# A Minibinder for the Excalibur Calcium-Binding Domain-Containing Protein, Residue by Residue

The target is the Excalibur calcium-binding domain-containing protein from Agrobacterium vitis.

Target sequence: MALYFTALTMLPLVSCANVPASEHITAANMVETIPTETLWSMLSAASSDFEMRPVEAELVSRGSMVNGTEYVGRRTASSVGTRMFARAPNQPSGLNCSNFASPAAAQRYFLLAGGPTRDVDGLDRDGDGFACEFGNVIRQNSLRFSANSSKRKTHAEVEPSGCYVGPRGGTYTITASGRKNYGGC

Starting binder, the first template: VDERILRIVELLAELYPPRRGEIEKYAEAYRRNGDLEGLVEFLRKNFDEIKRYFRKNPKAREELKREVEEYVRGVKVISEAKFSLLVVLIAIAA

Backbone model:
């Protein structure tokens, strides 16, 4: 691992926040053409939200939530709910989150419209870069796969998700270790 | 050093004469120490100027676009610096 991270910290957070809308659009389009296996390799190698955001949205839209020890949300879940992007207080809402078939569809649309730099439809009002319910998808997937030992915090801090429906219709809760508990509902 | 990325950067210098010398310096920096961050910042800073040039020079635009898109189709791993570079180049050639 080279020394690049220290040189980059000289101008770090302002530069990331200033990525133009056209680059977000281009990145979202580019990842659509990339095979799933390559997207996982890219996610494993990525160190910025600029790359991770479109890659994770595309992976979730393909139904690919985990690959080996890597999983959607491993590094991005901690930023859910954290304002990173300014939002105009009078920005009109052009679309409703219910207009999308899934949270991943909302996130892909948001990116293809220039999000997170631009939020023309008001899909990311808290400015964390996750449209509609996509942040919840990121957080829930991370809870499913994260290690339990280092974060044996109270249940209140983890806020166990509600009841979920599995692919075969069974209901479950997600434990603090991220495992399914079919007895919990 | 990814030689295909180096060729793309050198191609950019050939296709964009107004800043050729500056782009060649970034190609040399990449060859020497693998650094692409300076080039990405340069392209972002001068984006409108460079995009305007490629809009007026469609043969150069299509050549840049083709080479970048071919790289993306064939790559198995894209580092963060390469990802940023490829994104800004595609946006310039769009």
């Amino acid at each position: 691992m080279a020394l690049y991270f220290t040189a980059l910290t000289m101008l770090p957070l302002v530069s990331c926040a200033n990525v133009p809308a056209s680059e977000h659009i281009t990145a979202a389009n580019m990842v659509e053409t990339i095979p799933t296996e390559t997207l996982w390799s890219m996610l494993s190698a990525a160190s910025s939200d600029f790359e991770m955001r479109p890659v994770e949205a595309e992976l979730v839209s393909r139904g690919s939530m985990v690959n080996g020890t890597e999983y959607v949300g491993r590094r991005t879940a901690s930023s859910v709910g954290t304002r990173m992007f300014a939002r105009a207080p009078n920005q009109p809402s052009g679309l409703n989150c219910s207009n999308f078939a899934s949270p991943a569809a909302a996130q892909r649309y948001f990116l293809l419209a220039g999000g997170p730099t631009r939020d023309v439809d008001g899909l990311d009002r808290d400015g964390d870069g996750f449209a509609c319910e996509f942040g919840n998808v990121i957080r829930q997937n991370s809870l499913r796969f994260s290690a339990n030992s280092s974060k044996r915090k109270t249940h209140a801090e983890v806020e166990p998700s509600g009841c979920y429906v599995g692919p075969r219709g069974g209901t479950y809760t997600i434990t603090a270790s991220g495992r399914k508990n079919y007895g919990g509902c | 050093v990814d030689e295909r990325i180096l060729r793309i950067v050198e191609l950019l210098a050939e296709l964009y004469p107004p800043r050729r010398g500056e782009i060649e310096k970034y190609a040399e920096a990449y060859r020497r120490n693998g650094d692409l961050e300076g080039l990405v910042e340069f392209l972002r800073k001068n984006f409108d100027e460079i995009k305007r040039y490629f809009r007026k020079n469609p043969k150069a635009r299509e050549e840049l676009k083709r080479e970048v898109e071919e790289y993306v189709r064939g790559v198995k791993v894209i580092s963060e610096a390469k990802f940023s570079l490829l994104v800004v180049l595609i946006a310039i050639a769009a």

Nothing here has been tested at the bench: the structures, and every effect on binding, are model predictions.

## The loop at 75–78 and the helix that follows

The first variant carries Lys76Gln + Val88Ser, and it is predicted to bind much more weakly than the template. Lys76 lies in the loop before the binder's helix 5 and only grazes the target's Thr38 and Ser41. Val88, on helix 5, rests against the target's Glu23. With both edits, the model no longer places either residue confidently. Exchanging valine for small, polar serine may cost some nonpolar contact, but the two edits are not separated. The template stays as it is.

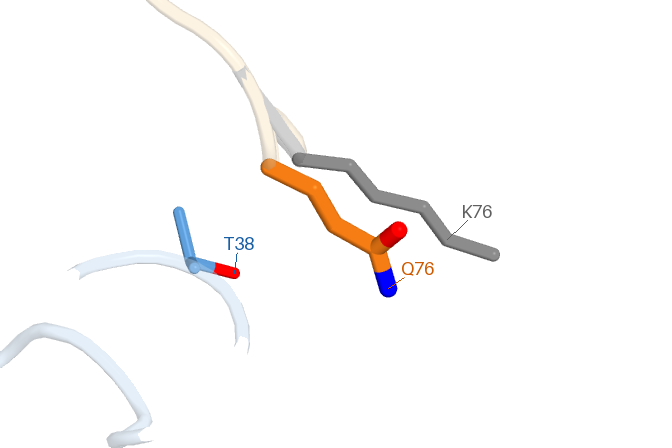
Lys76Gln beside the target's Thr38, with the old side chain in gray, the new one in orange and the target in blue, the variant laid onto the earlier pose. Only one of the repeated predictions is pictured each time, with dashes for its possible hydrogen bonds; the discussion ignores those that don't recur across predictions.

Next comes Val77Ala + Leu86Asn, strongly disfavored by the calculation. Val77, in the same loop, brushes the target's Ser41, while Leu86, on helix 5, lightly touches Met30. Neither replacement gets a reliable position at the interface. Asparagine is polar, so it is probably a poor neighbor for Met30, though the alanine edit could also contribute. The template is kept.

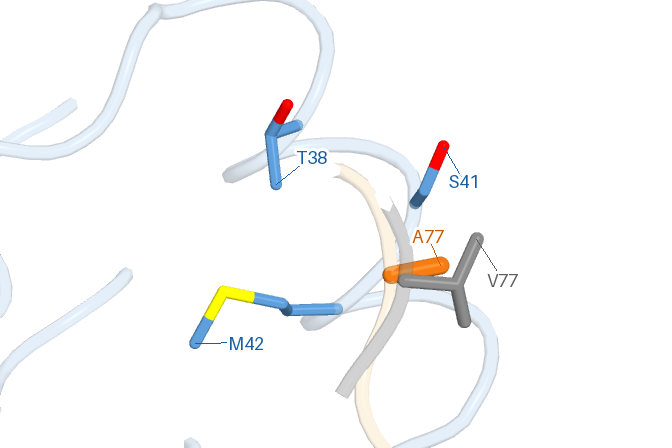
Val77Ala near the target's Thr38, Ser41 and Met42, with the variant laid onto the earlier pose.

The variant Val87Met + Ala91Leu enlarges two side chains on helix 5, and its predicted affinity is far lower. In the template, Val87 nestles among the target's Glu23, Thr26, Ala27, Met30 and Phe50, and Ala91 sits against Thr26. The model finds no dependable placement for the larger pair. Crowding is a plausible cause, but which edit matters more is unknown. The template does not change.

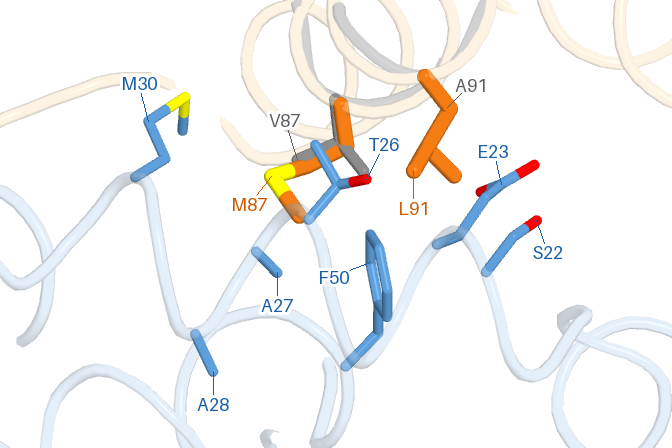
Val87Met and Ala91Leu beside the target's Glu23, Thr26, Ala27, Met30 and Phe50, with the variant laid onto the earlier pose.

## From Thr26 and Met30 to Thr38 and Ser41

Val75Ala + Ile90Phe is predicted to bind more tightly than the template. Val75, in the loop, merely grazed the target's Thr38; Ala75 makes a hydrogen bond to Thr38 through its backbone. On helix 5, Phe90 keeps the contacts Ile90 had with Thr26 and Met30, and nearby Leu86 now rests firmly on Met30. One blemish appears: the binder's Glu80 comes close to the target's Glu51, and like charges repel. The aromatic ring may suit Met30 by offering a broad nonpolar surface, but the gain belongs to the pair. Both edits enter the template.

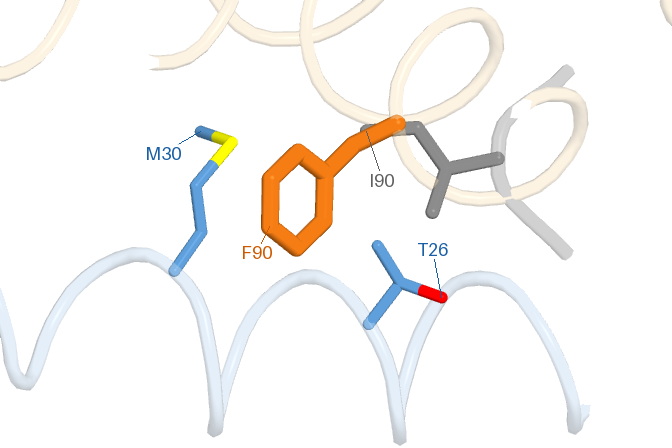
Ile90Phe against the target's Thr26 and Met30.

With Arg44Phe + Lys76Tyr + Val87Ile, predicted affinity drops sharply. Arg44, on helix 3, forms a salt bridge with the target's Glu23. Lys76 touches Thr38 and Ser41 only lightly, and Val87 has the same five neighbors as before. None of the three new side chains is placed with confidence. Phenylalanine has no charge to pair with Glu23, which may explain part of the loss; the other edits may add to it. The template is retained.

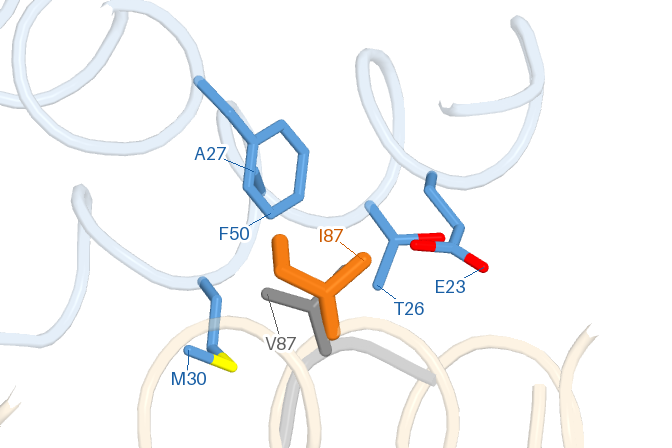
Val87Ile beside the target's Glu23, Thr26, Ala27, Met30 and Phe50, with the variant laid onto the earlier pose.

The variant Val77Tyr + Lys82Met is favored by the calculation, with a plain gain over the template. The direct contacts do not show why. Val77 rested on the target's Ser41, whereas Tyr77 just skims Thr38 and Ser41. Position 82, on helix 5, has no steady target contact before or after. The changes around them are mixed: Lys76 gains a backbone hydrogen bond to Ser41 and Ile78 reaches Thr38, but Phe90 loses Met30. Perhaps the loop as a whole settles better, but that is only an inference. Tyr77 and Met82 are carried forward.

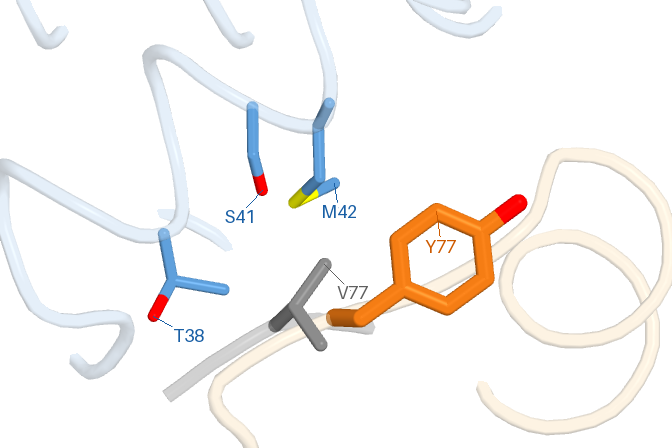
Val77Tyr near the target's Thr38, Ser41 and Met42.

Lys76Leu + Tyr77Asn + Phe83Asn is predicted to bind far more weakly. The first two edits alter the loop, where Lys76 has its backbone hydrogen bond to the target's Ser41 and Tyr77 makes light contact. The third falls on helix 5, where Phe83 covers Ala27, Met30, Val31, Met42, Phe50 and Glu51. No confident arrangement survives for any of them. Replacing a large aromatic ring with a polar amide on this mostly nonpolar surface is a likely source of trouble, though not an isolated one. The template holds.

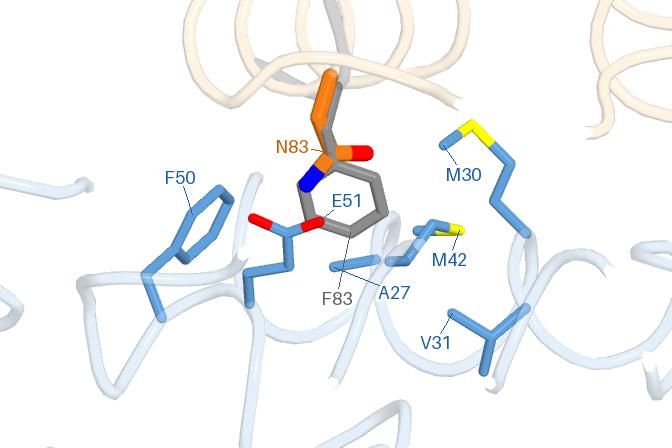
Phe83Asn against the target's Ala27, Met30, Val31, Met42, Phe50 and Glu51, with the variant laid onto the earlier pose.

For Ala75Val + Phe90Tyr + Ala93Leu, the calculation again gives much weaker binding. Here the contacts offer no explanation. Val75 keeps the backbone hydrogen bond to the target's Thr38. Tyr90 stays on Thr26 and even regains Met30, while position 93, near the end of helix 5, has no steady target contact in either version. A tidy list of contacts, then, does not guarantee a good prediction. All three edits are dropped.

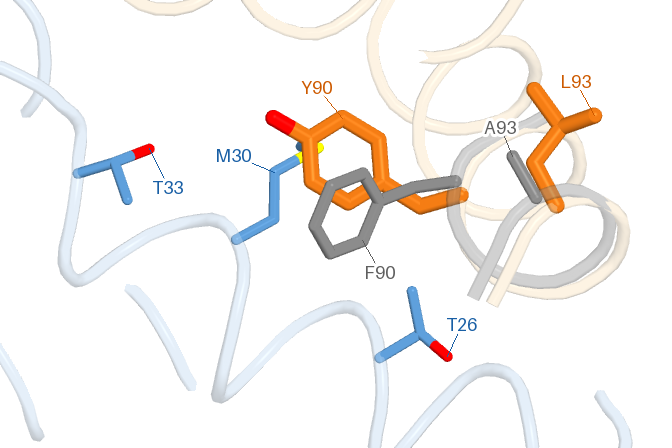
Phe90Tyr and Ala93Leu near the target's Thr26, Met30 and Thr33.

Tyr77Phe + Val87Ser fares no better, with a large predicted loss. Tyr77 only skims Thr38 and Ser41, and removing its hydroxyl is a small change. Val87 is more deeply engaged, touching the target's Glu23, Thr26, Ala27, Met30 and Phe50. Both new residues lack a confident placement. Serine's polarity probably suits Ala27, Met30 and Phe50 less well than valine does, although Phe77 cannot be cleared of blame. The template remains.

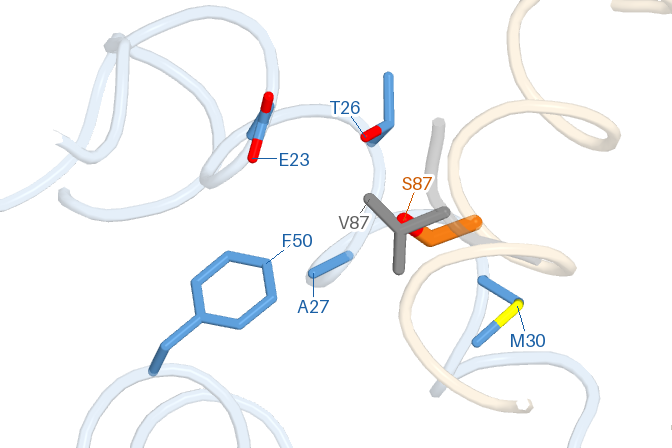
Val87Ser among the target's Glu23, Thr26, Ala27, Met30 and Phe50.

## The polar spot at Ser47 and Glu51

Ile5Leu + Val72Leu + Glu80Ser is predicted to bind far more tightly than the template. Position 5, on helix 1, has no steady target contact before or after. On helix 4, Leu72 keeps the hold on the target's Met30 and Ile34 that Val72 had. The clearest change is at the start of helix 5: Glu80 hydrogen-bonded to Ser47 and Ser48 but sat near the like-charged Glu51, whereas Ser80 hydrogen-bonds to both Ser47 and Glu51. Relief from that repulsion probably helps, but the three edits were made together. Phe90 also returns to Met30, while Lys76 loses its bond to Ser41, Phe83 leaves Val31 and Val88 leaves Glu23. All three edits join the template.

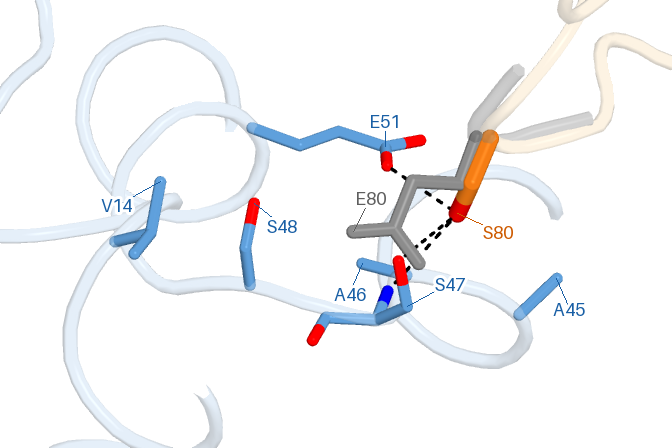
Glu80Ser near the target's Ser47, Ser48 and Glu51.

The variant Arg44Val + Ile78Tyr + Leu86Met is predicted to bind much more weakly, and the binder sits differently on the target, so its contacts cannot be matched one for one. Val44 has no salt bridge with Glu23 and barely meets Thr26. In the loop, Tyr78 swaps Ile78's contact with Thr38 for Ala45, keeps Met42, and gains backbone hydrogen bonds to Ala45 and Ser47. Met86 loses Leu86's contact with Met30. The missing charge pair at Glu23 may matter, but the new bonds evidently do not make up the total. The template is unchanged.

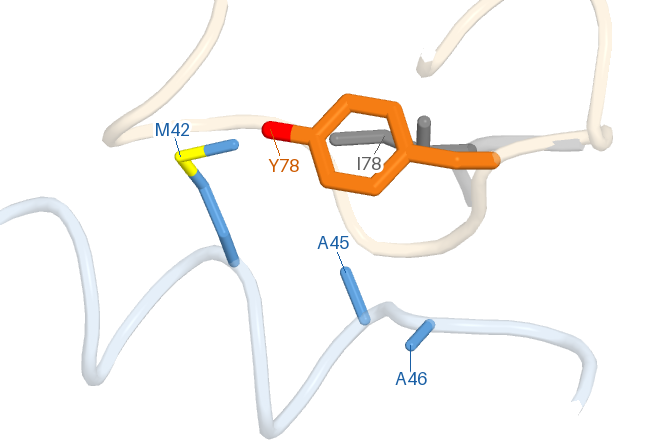
Ile78Tyr near the target's Met42, Ala45 and Ala46, with the old binder laid onto the new pose.

Ala75Trp + Ser80Asn + Phe83Tyr is heavily disfavored by the calculation. The template has Ala75's backbone bonded to the target's Thr38, Ser80 bonded to Ser47 and Glu51, and Phe83 resting on Met30, Met42, Phe50 and Glu51. None of the replacements is modelled there with confidence. Tryptophan is far bulkier than alanine and may disturb the loop, but the other two edits could be equally costly. The template stands.

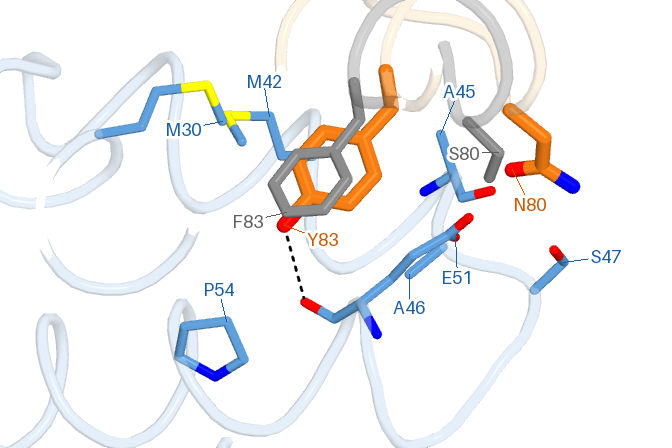
Ser80Asn and Phe83Tyr near the target's Met30, Met42, Ser47 and Glu51.

## The surface around Met30 and Met42

With Ile78Leu + Leu86Met, predicted affinity is lower, by a plain rather than a large margin. Ile78, in the loop, touches the target's Thr38 and Met42; Leu78 keeps only Met42. On helix 5, Met86 still rests on Met30, as Leu86 did. The lost Thr38 contact may be the cause, since leucine and isoleucine differ mainly in where they branch. The template keeps Ile78 and Leu86.

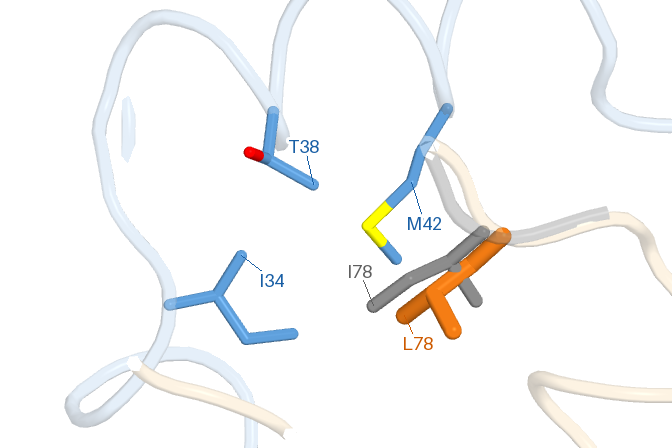
Ile78Leu near the target's Ile34, Thr38 and Met42.

Leu72Ala + Leu86Phe brings a large predicted loss. Leu72, on helix 4, is well seated on the target's Met30 and Ile34, while Ala72 barely reaches them or Pro35. Phe86 keeps its contact with Met30. Other contacts fade too: Ser80 loses its bond to the Ser47 backbone, Val87 parts from Met30 and Ala91 from Thr26, though Tyr77 now meets Ser41 more firmly. Alanine is probably too short to fill leucine's place, yet Phe86 may share responsibility. Neither edit is kept.

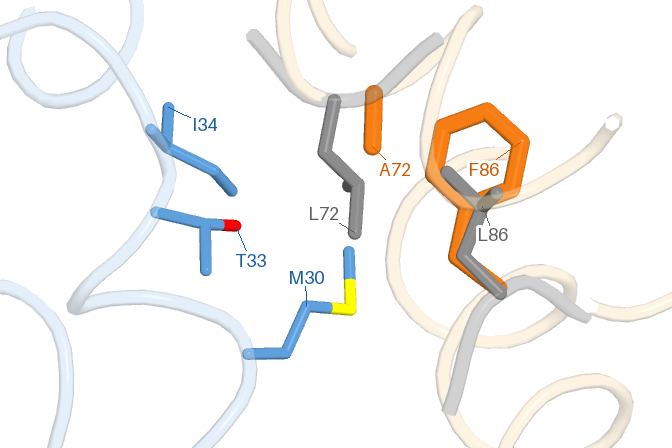
Leu72Ala and Leu86Phe near the target's Met30, Thr33 and Ile34.

Ile78Tyr + Val87Asn is also predicted to bind much more weakly. Tyr78 retains the contacts with the target's Thr38 and Met42. Asn87 keeps Thr26, Ala27 and Met30 and adds a side-chain hydrogen bond to the backbone of Ala27, but gives up Glu23 and Phe50. Elsewhere, Lys76 regains its backbone bond to Ser41 and Phe90 reaches Thr33, while Leu86 lets go of Met30. One new hydrogen bond may not repay burying a polar amide here. The template is left alone.

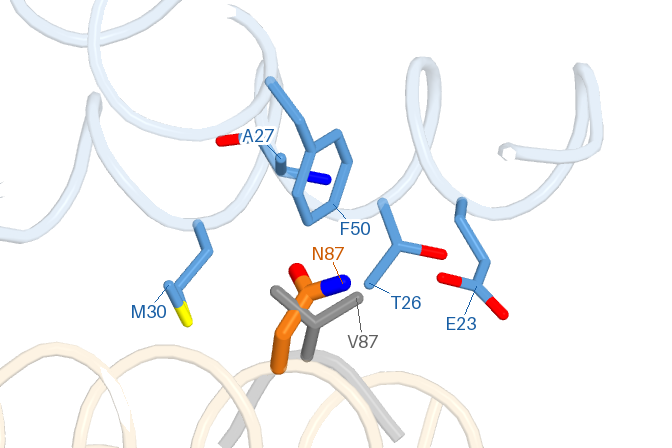
Val87Asn among the target's Glu23, Thr26, Ala27, Met30 and Phe50.

## The best design

The best design is therefore the template that gained Ile5Leu + Val72Leu + Glu80Ser, on top of Val75Ala, Ile90Phe, Val77Tyr and Lys82Met. It is predicted to bind far more tightly than the starting binder.

Best binder: VDERLLRIVELLAELYPPRRGEIEKYAEAYRRNGDLEGLVEFLRKNFDEIKRYFRKNPKAREELKREVEEYLRGAKYISSAMFSLLVVLFAIAA

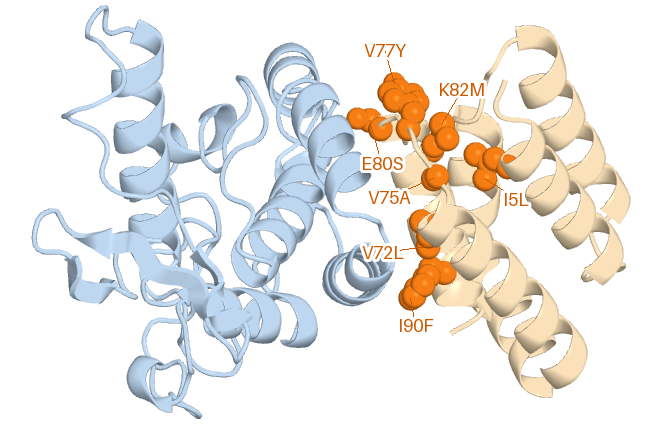
The whole complex, with the target in pale blue, the binder in pale orange and the side chains that differ from the start as orange spheres.

## What this target wants from a binder

The predictions favor a mostly nonpolar helix 5 laid against the target's Thr26, Ala27, Met30, Met42 and Phe50. Phe83, Leu86, Val87, Phe90 and Ala91 carry that face. At 87, methionine, isoleucine, serine and asparagine all appear in losing variants, so valine is the safest choice, though no edit there was tested alone. Keep 83 aromatic and without a hydroxyl, 86 leucine, and 91 small, with the same caution.

Around this face, the predictions favor leucine at 72 for Met30 and Ile34, isoleucine at 78 for Thr38 and Met42, and arginine at 44 to pair with Glu23. At 80, a small hydroxyl side chain suits Ser47 and Glu51; avoid negative charge beside Glu51. At 75, alanine accompanies a backbone bond to Thr38, and both larger replacements came in losing sets. Tyr77 belongs to the best design, but its contacts do not explain its value.

Above all, avoid putting polar side chains on the nonpolar face, and do not judge a variant by counting its hydrogen bonds.